The surface covered by the binder in this example was a patch of loops and a few helical residues on a DUF2493 domain-containing protein from Bacillota, or possibly on one domain of it. Nothing here was measured: every structure and every effect on binding was a computed prediction.

Target sequence: MKVAVIGSRSLHINIAPFLPPETTMLISGGASGIDRQAEICARANHIPIRVFLPDYRRYPPKIAPLLRNQQIVAACDLVLAIWDGRSRGTKYTIEYAQKIGKPVDLRLFTHMSGSKSWSK

Starting binder, a 94-residue minibinder: RTIEEALKEARNENKKYLSKKQLDKIFKELESSEELKNEEEEFEAVFAFYDEDDENGDNGAAAEVEYDPEDGGEVFFDIYSYKRDRIYNFTFKV

Predicted complex (target, then binder):
Amino acid sequence: MKVAVIGSRSLHINIAPFLPPETTMLISGGASGIDRQAEICARANHIPIRVFLPDYRRYPPKIAPLLRNQQIVAACDLVLAIWDGRSRGTKYTIEYAQKIGKPVDLRLFTHMSGSKSWSK
Amino acid sequence: RTIEEALKEARNENKKYLSKKQLDKIFKELESSEELKNEEEEFEAVFAFYDEDDENGDNGAAAEVEYDPEDGGEVFFDIYSYKRDRIYNFTFKV
């Protein structure tokens, strides 16, 4: 099973506990936060990882990241989304995956357990 | 530290990974960005660079910069080097 790991730049959560046991490859966008956690996890557990970069050589700044996210979703069997509830790139990718019928495992982290933040 | 100080540190750390020409072009745009000067609001921007002397764009680079004001503020830099086929991630507390 190829698992695309997407998520917010603000989150620094170990993603290994959320991976299915049948995971054979990770797919990442190479950004900070959850994408970096996927690379750390792949390295620590000797899991192959494939990274998709935005192609700013061919596409405008507003388009290239969206196309990269579509490539990530197309290449995987499952989208693992670790989301702060507000980052727009993660929301777009979740919605795109749902639109094309890719399974999405969404894990929502709107409050860091150690931060003592109050909801509104 | 300020966003200006974070930009200065990011520029210095990227000397190992990007050419002077790439750094000058990307960070000139970042340092002049009016959006990044507004530290009260969330900001996201992309600055892309192609070397005019590079017919295939293989020496191209891009910087994605995000500012999140929550929990004291963080600046995220994702620097893409197409020649090296690598991404360099930097995060700074403000």

Each variant was built on, and compared with, the best design so far, called the reference. Edited residues always belonged to the binder.

The first variant combined Glu66Arg in strand 2 with Tyr80Glu in strand 3. The starting design could not be placed reliably on the target, so neither old residue had known contacts. Predicted binding was weaker. The variant had no reliable placement either, leaving no contacts to explain the result.

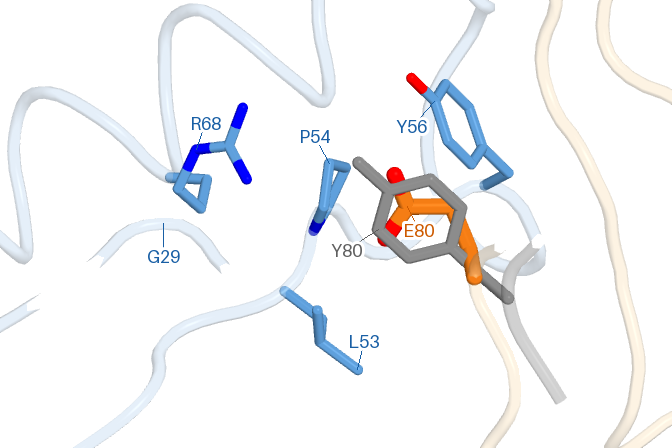
Tyr80Glu near target Leu53, Pro54 and Tyr56, with the old side chain in gray, the new one in orange and target residues in blue. Each close-up shows one of several predicted models, with close polar atoms joined by dashes; some don't hold up in repeat predictions, and the text doesn't count them.

Val46Tyr and Ala48Phe in strand 1 came next, with the loop edits Tyr50Phe and Gly57Trp, again with no known contacts to begin from. This aromatic-rich variant was a poorer predicted binder. Its position on the target remained uncertain, and no single edit could be blamed.

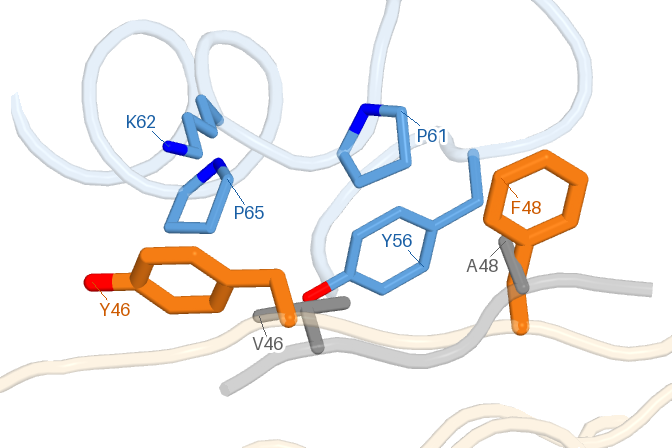
Val46Tyr and Ala48Phe with target Tyr56, Pro61, Lys62 and Pro65.

Ala62Leu in strand 2 and Phe77Tyr in strand 3 enlarged two side chains whose partners were likewise unknown. The pair was predicted to bind worse. No dependable model of the complex emerged, and the starting design stayed the reference.

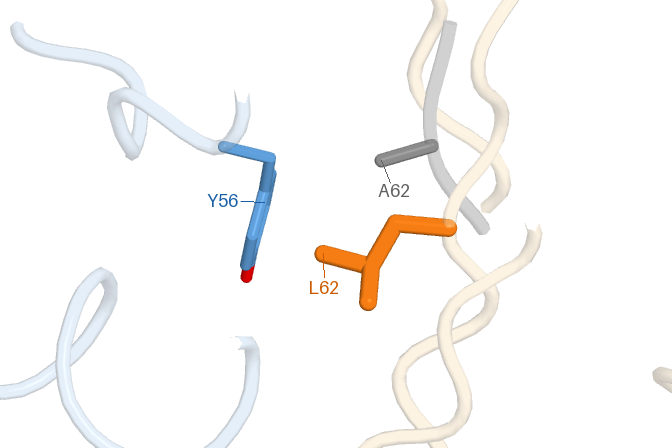
Ala62Leu beside target Tyr56.

Tyr50Arg replaced a loop aromatic, still without assigned contacts, with a long, positively charged side chain. Predicted binding was stronger, and this became the reference. The binder now had a credible placement, in which Arg50 lay against target Arg57 and hydrogen-bonded to its backbone. Arginines can stack despite their like charges, and that pairing, with the backbone bond, probably helped anchor the binder.

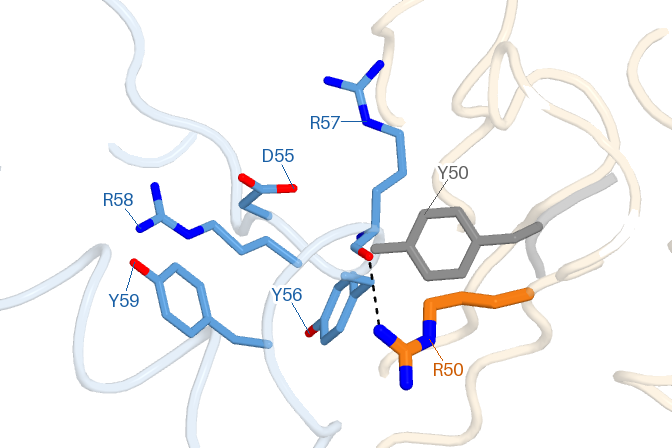
Tyr50Arg with target residues Asp55 through Tyr59.

Glu42Met and Asp71Asn removed two negative charges from loops. Glu42 had formed a salt bridge with target Arg88. Asp71 had touched target Ser10 and His111 and paired with target Arg86, but also sat near the like-charged target Asp84. The result was a better predicted binder, and both edits were kept. Met42 rested against target Arg88, while Asn71 still touched Ser10 and His111 and now hydrogen-bonded to Asp84. Binder Glu44 gained packing and a backbone hydrogen bond with target Arg88, and binder Ala48 reached target Pro61. Turning a repulsion into a hydrogen bond may have outweighed two lost salt bridges, though neither edit was tested alone.

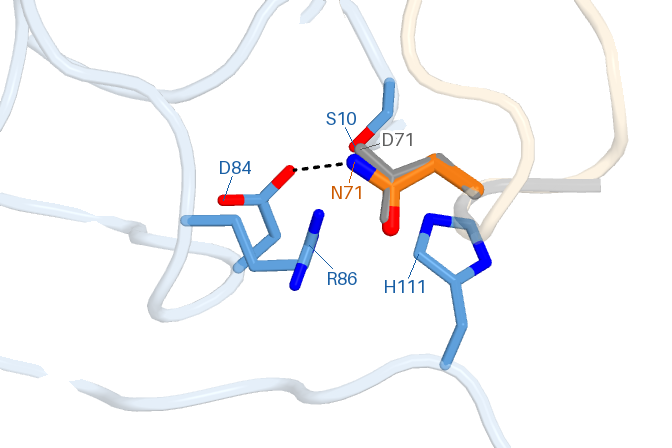
Asp71Asn among target Ser10, Asp84, Arg86 and His111.

Asp78Met altered a strand 3 residue that had made a salt bridge with target Arg9, touched target Ala31, and hydrogen-bonded to both the side chain and backbone of target Ser32. Predicted binding was far weaker, and the placement became unreliable. Methionine could not replace those polar bonds, which this reference apparently depended on.

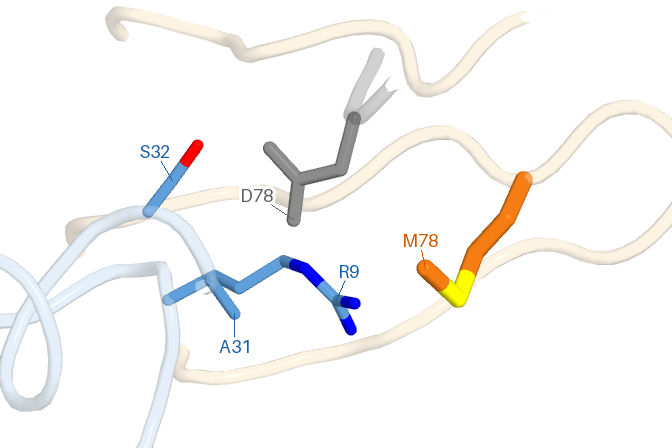
Asp78Met, laid onto the earlier design's pose, with target Arg9, Ala31 and Ser32.

Glu44Ala, Ala62Gly, Glu64Asn and Ile87Phe spanned three strands. Glu44 had engaged target Arg88, Ala62 had touched target Tyr56, Glu64 had bonded to target Arg9 and Tyr56, and Ile87 had leaned on target Gly30 and Leu53. The variant was predicted to bind much worse and could no longer be positioned with confidence. Losing two well-connected glutamates was a plausible cause, but the other edits may have contributed.

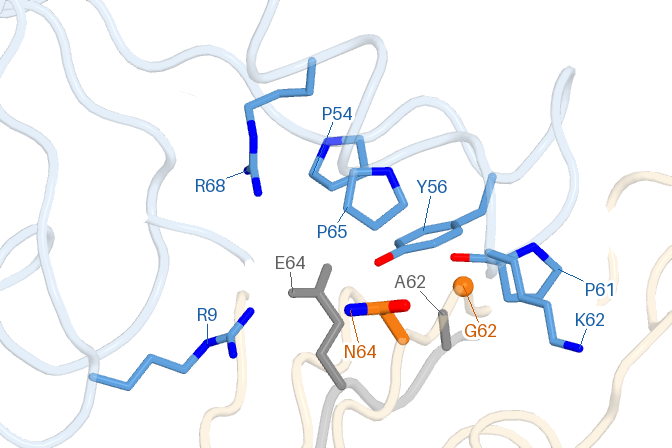
Glu64Asn and Ala62Gly with target residues including Arg9, Tyr56 and Pro61.

Val46Ala trimmed a strand 1 side chain that sat against target Tyr56 and Pro61, while Gly60Ala added a methyl group at a loop position with no consistent contact. Together they were predicted to bind better and were carried forward. Ala46 kept both partners, and Ala60 met target Arg57. Binder Ala48 shifted from target Pro61 to Tyr56, and binder Tyr82 gained a hydrogen bond to the backbone of target Pro54, although binder Asp58 and Tyr82 each lost a polar link to target Arg57. The alanines may have let the sheet settle more snugly against this loop.

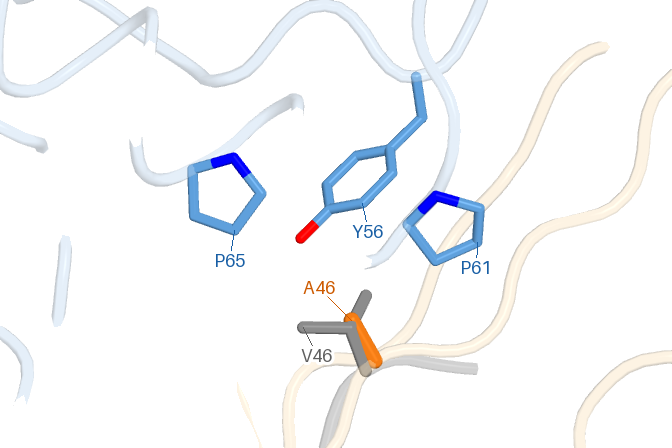
Val46Ala with target Tyr56, Pro61 and Pro65.

Ala62Ser and Tyr82Leu both changed neighbours of target Tyr56. Ala62 had simply touched it, whereas loop residue Tyr82 had rested on target Tyr56 and Arg57 and hydrogen-bonded to the backbone of Pro54 and Tyr56. This was a far poorer predicted binder. Ser62 kept its contact, but Leu82 retained only Arg57, and binder Ala46 and Glu64 stopped packing against Tyr56. A new salt bridge from Glu64 to target Arg68 did not compensate. The loss of the tyrosine's ring and hydrogen bonds seemed the likelier cause.

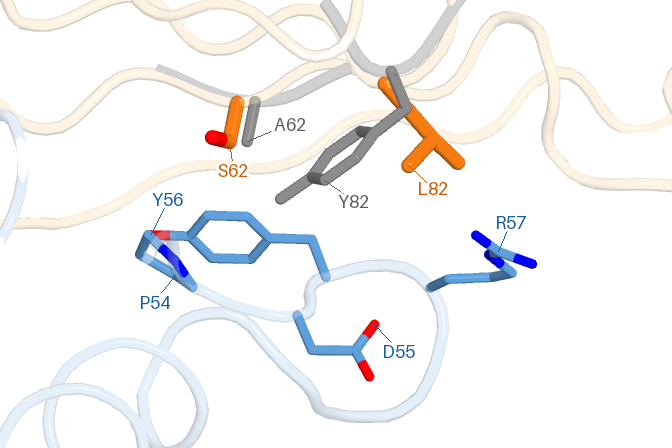
Tyr82Leu and Ala62Ser with target Pro54, Asp55, Tyr56 and Arg57.

Phe47Trp, Ala48Gln, Arg50Lys and Ala62Leu were made together. Phe47 had only grazed target Pro61, both alanines had touched target Tyr56, and Arg50 had held target Arg57. Predicted binding was much weaker, with no trustworthy arrangement of the chains. Crowding around Tyr56 or the loss of arginine's flat, hydrogen-bonding tip could each have been responsible.

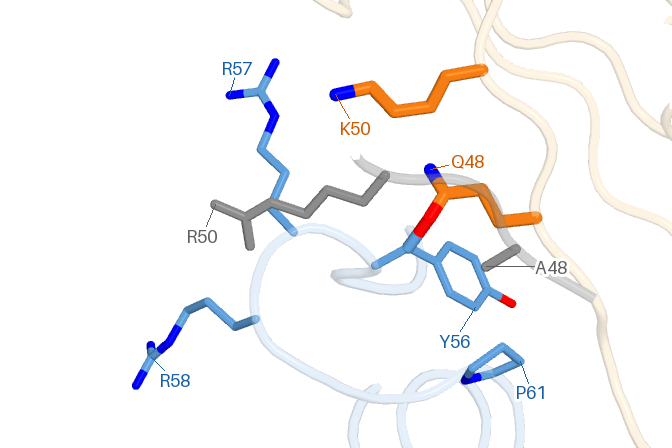
Ala48Gln and Arg50Lys with target Tyr56, Arg57, Arg58 and Pro61.

Another variant carried Ala48Asp, Gly57Ala, Tyr80Ala and Asn89Ser. Ala48 had contacted target Tyr56, Gly57 had brushed target Arg57, Tyr80 had covered target Leu53, Pro54 and Tyr56, and Asn89 had touched target Ser32. It was predicted to bind far worse, and its placement was uncertain. Removing a broad aromatic contact while putting a charge beside Tyr56 probably hurt, though the effects could not be separated.

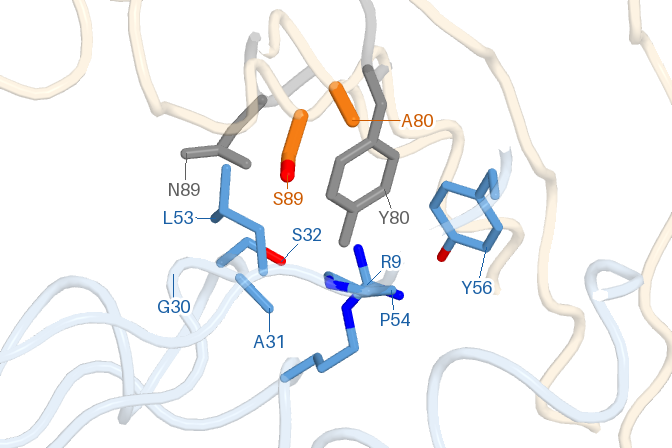
Tyr80Ala and Asn89Ser with target residues including Ser32, Leu53, Pro54 and Tyr56.

Phe47Ala in strand 1 was paired with Asp85Glu in strand 4. Phe47 had made only glancing contact with target Pro61, and Asp85 had no regular partner. The outcome was a much poorer predicted binder that could not be placed reliably. Interface contacts did not explain this, although the phenylalanine may have supported the binder's own fold.

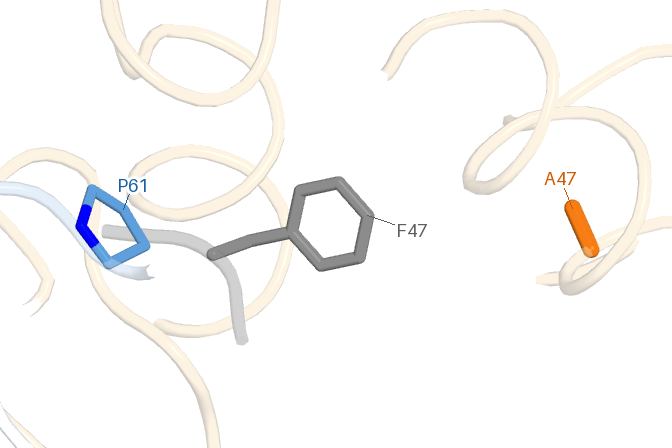
Phe47Ala, laid onto the earlier design's pose, beside target Pro61.

Asp68Trp changed a loop residue that had formed a salt bridge with target Arg86, and Phe76Glu changed a strand 3 residue lying on target Arg9 and Ser10. Predicted binding was far weaker, and no convincing complex remained. The variant had given up both a charge pair and a nonpolar contact, and either might have mattered.

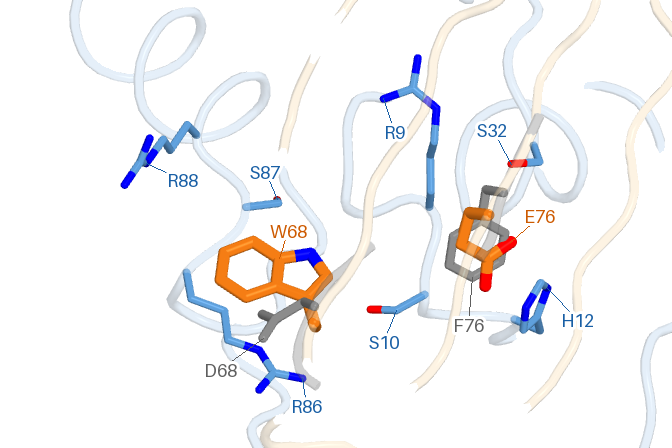
Phe76Glu and Asp68Trp with target residues including Arg9, Ser10 and Arg86.

Phe76Ile then changed that same neighbour of target Arg9 and Ser10 on its own. It was predicted to bind better and became the reference. Ile76 touched only Arg9, and binder Tyr80 lost target Leu53. Binder Glu44, however, gained contact with target Ser87 and a hydrogen bond to the backbone of target Gly89, while binder Asp68 sat near the like-charged target Asp84. Isoleucine suits a strand and may have kept the useful nonpolar contact while allowing a better overall fit.

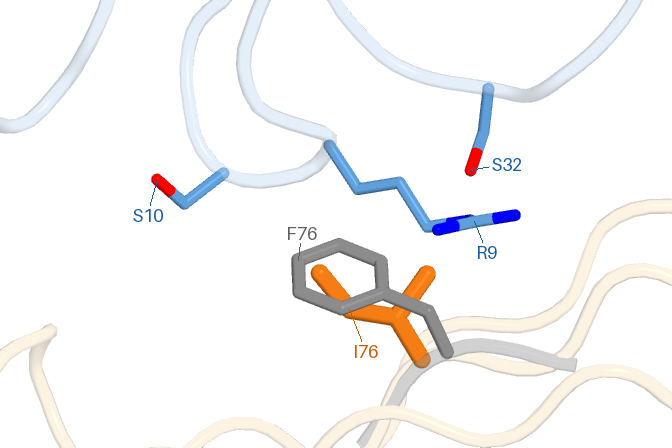
Phe76Ile with target Arg9, Ser10 and Ser32.

Ala48Asp and Asn89Asp added two negative charges. Ala48 was by now touching both target Tyr56 and Pro61, while Asn89 in strand 4 only skimmed target Ser32. This variant was a far poorer predicted binder. Asp89 packed against Ser32 and gained a salt bridge with target Arg36, but Asp48 lost Tyr56, and binder Ala60 lost target Arg57. The cost of placing a charge against a ring and a proline probably exceeded any benefit from the new bridge.

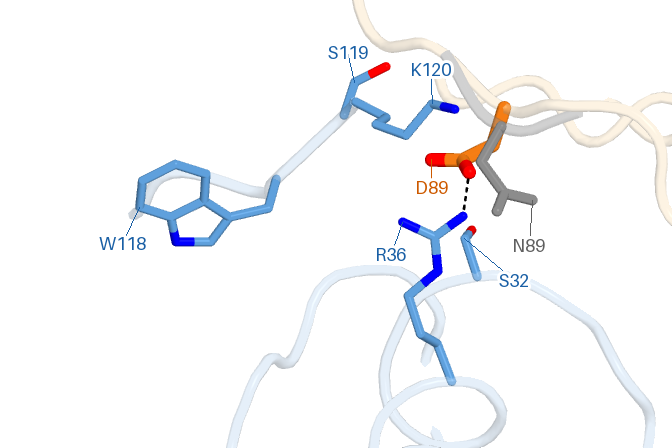
Asn89Asp with target residues including Ser32 and Arg36.

Arg50Trp and Asn71Tyr put aromatics into two loops. Arg50 had bonded to the backbone of target Arg57, and Asn71 had hydrogen-bonded to target Ser10 and Asp84 while touching His111. Predicted binding was much weaker, and the binder's position became doubtful. The bulky rings presumably could not reproduce the polar bonds at one or both sites.

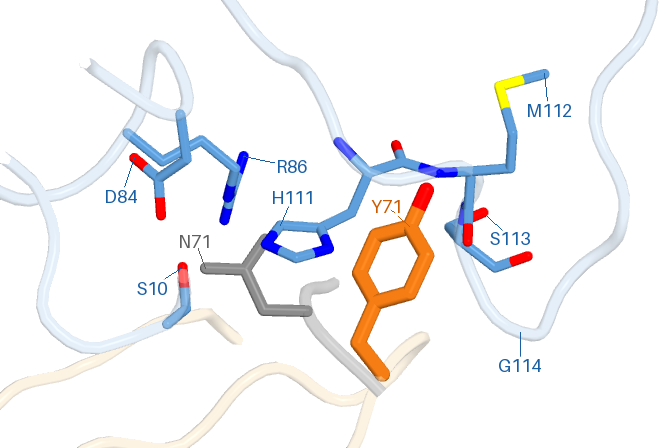
Asn71Tyr, laid onto the earlier design's pose, with target Ser10, Asp84, Arg86 and His111.

Asp78Met returned, this time with Asn14Ser in helix 1, Asp58Glu in a loop and Tyr88Glu in strand 4. Asp78 still bonded to target Arg9 and Ser32, while the other three had no lasting target contacts. The combination was predicted to bind better, and all four edits were kept. Met78 lay against target Ala31 and Ser32 without the polar bonds, and the other new residues stayed clear of the target. Binder Glu44 lost target Ser87, and binder Ile87 lost target Gly30. The contacts did not explain the gain. Since Asp78Met alone had been predicted to be very harmful earlier, its effect seemed to depend on the accompanying edits or on those adopted in between.

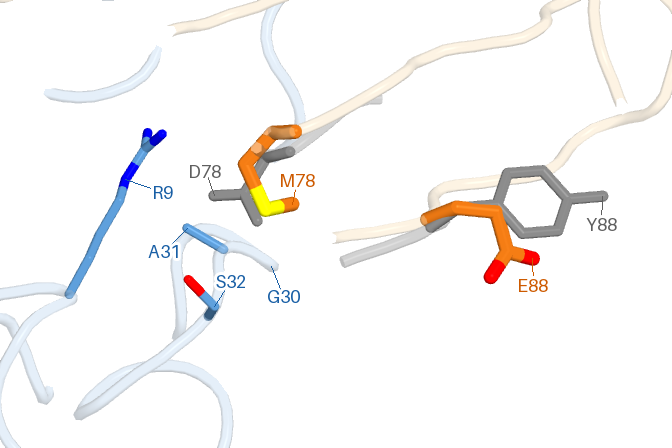
Asp78Met and Tyr88Glu with target Arg9, Gly30, Ala31 and Ser32.

Tyr82Pro replaced the loop tyrosine that rested on target Tyr56 and Arg57 and bonded to the backbone of Pro54 and Tyr56. The variant was predicted to bind far worse and had no dependable placement. Like leucine, proline lacked the aromatic ring and hydroxyl, and it may also have distorted the loop.

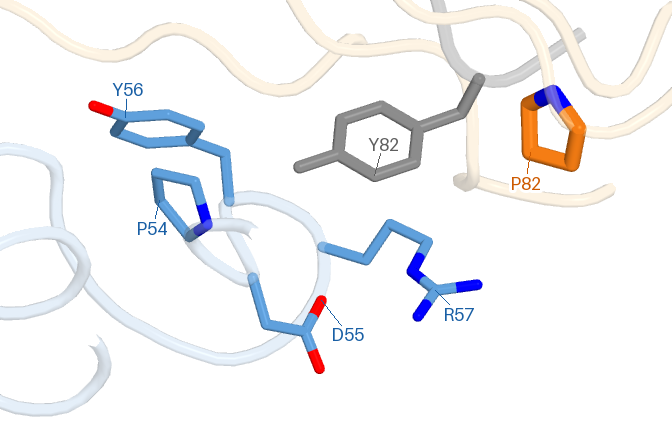
Tyr82Pro, laid onto the earlier design's pose, with target Pro54, Asp55, Tyr56 and Arg57.

The best design overall was the one that added Asn14Ser, Asp58Glu, Asp78Met and Tyr88Glu to Tyr50Arg, Glu42Met, Asp71Asn, Val46Ala, Gly60Ala and Phe76Ile. It was a far better predicted binder than the starting design, with a confidently modelled interface.

Final sequence: RTIEEALKEARNESKKYLSKKQLDKIFKELESSEELKNEEEMFEAAFAFRDEDDENGENAAAAEVEYDPENGGEVIFMIYSYKRDRIENFTFKV

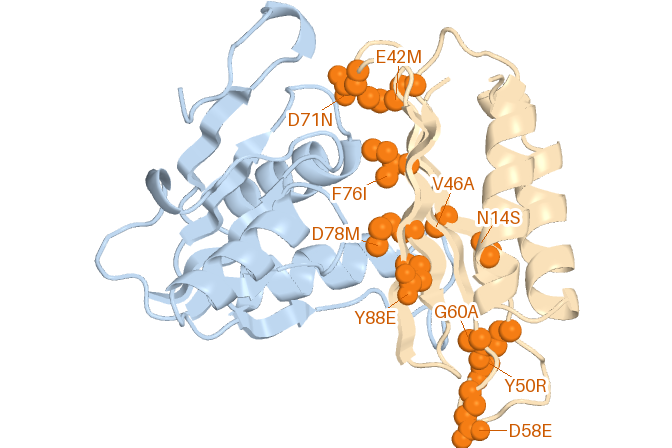
The whole final complex, with the target in pale blue, the binder in pale orange and side chains that differ from the start as orange spheres.

The predictions favored a binder that closely enclosed the target loop around Tyr56 and Arg57. That meant alanines at binder positions 46, 48, 60 and 62, tyrosines at 80 and 82, and arginine at 50, with Tyr82 and Arg50 bonding to the target's backbone. Target Arg9 was met by binder Glu64 and Glu66 and by the nonpolar Ile76. Binder Met42, Glu44, Asp68 and Glu70 covered the stretch from target Arg86 to Gly89, while the neutral Asn71 suited target Ser10 and Asp84. Binder Met78, beside target Ala31 and Ser32, was favored only in the later sequence context.

The clearest thing to avoid was replacing binder Tyr82. Variants with bulk or charge at binder position 48, a different residue at 62, aromatics at 50 and 71, or alanine in place of Phe47 or Tyr80 were also predicted to bind worse, although those edits always came with others. Overall, the predictions favored snug packing and hydrogen bonds to the target's loops over simply adding large side chains or salt bridges.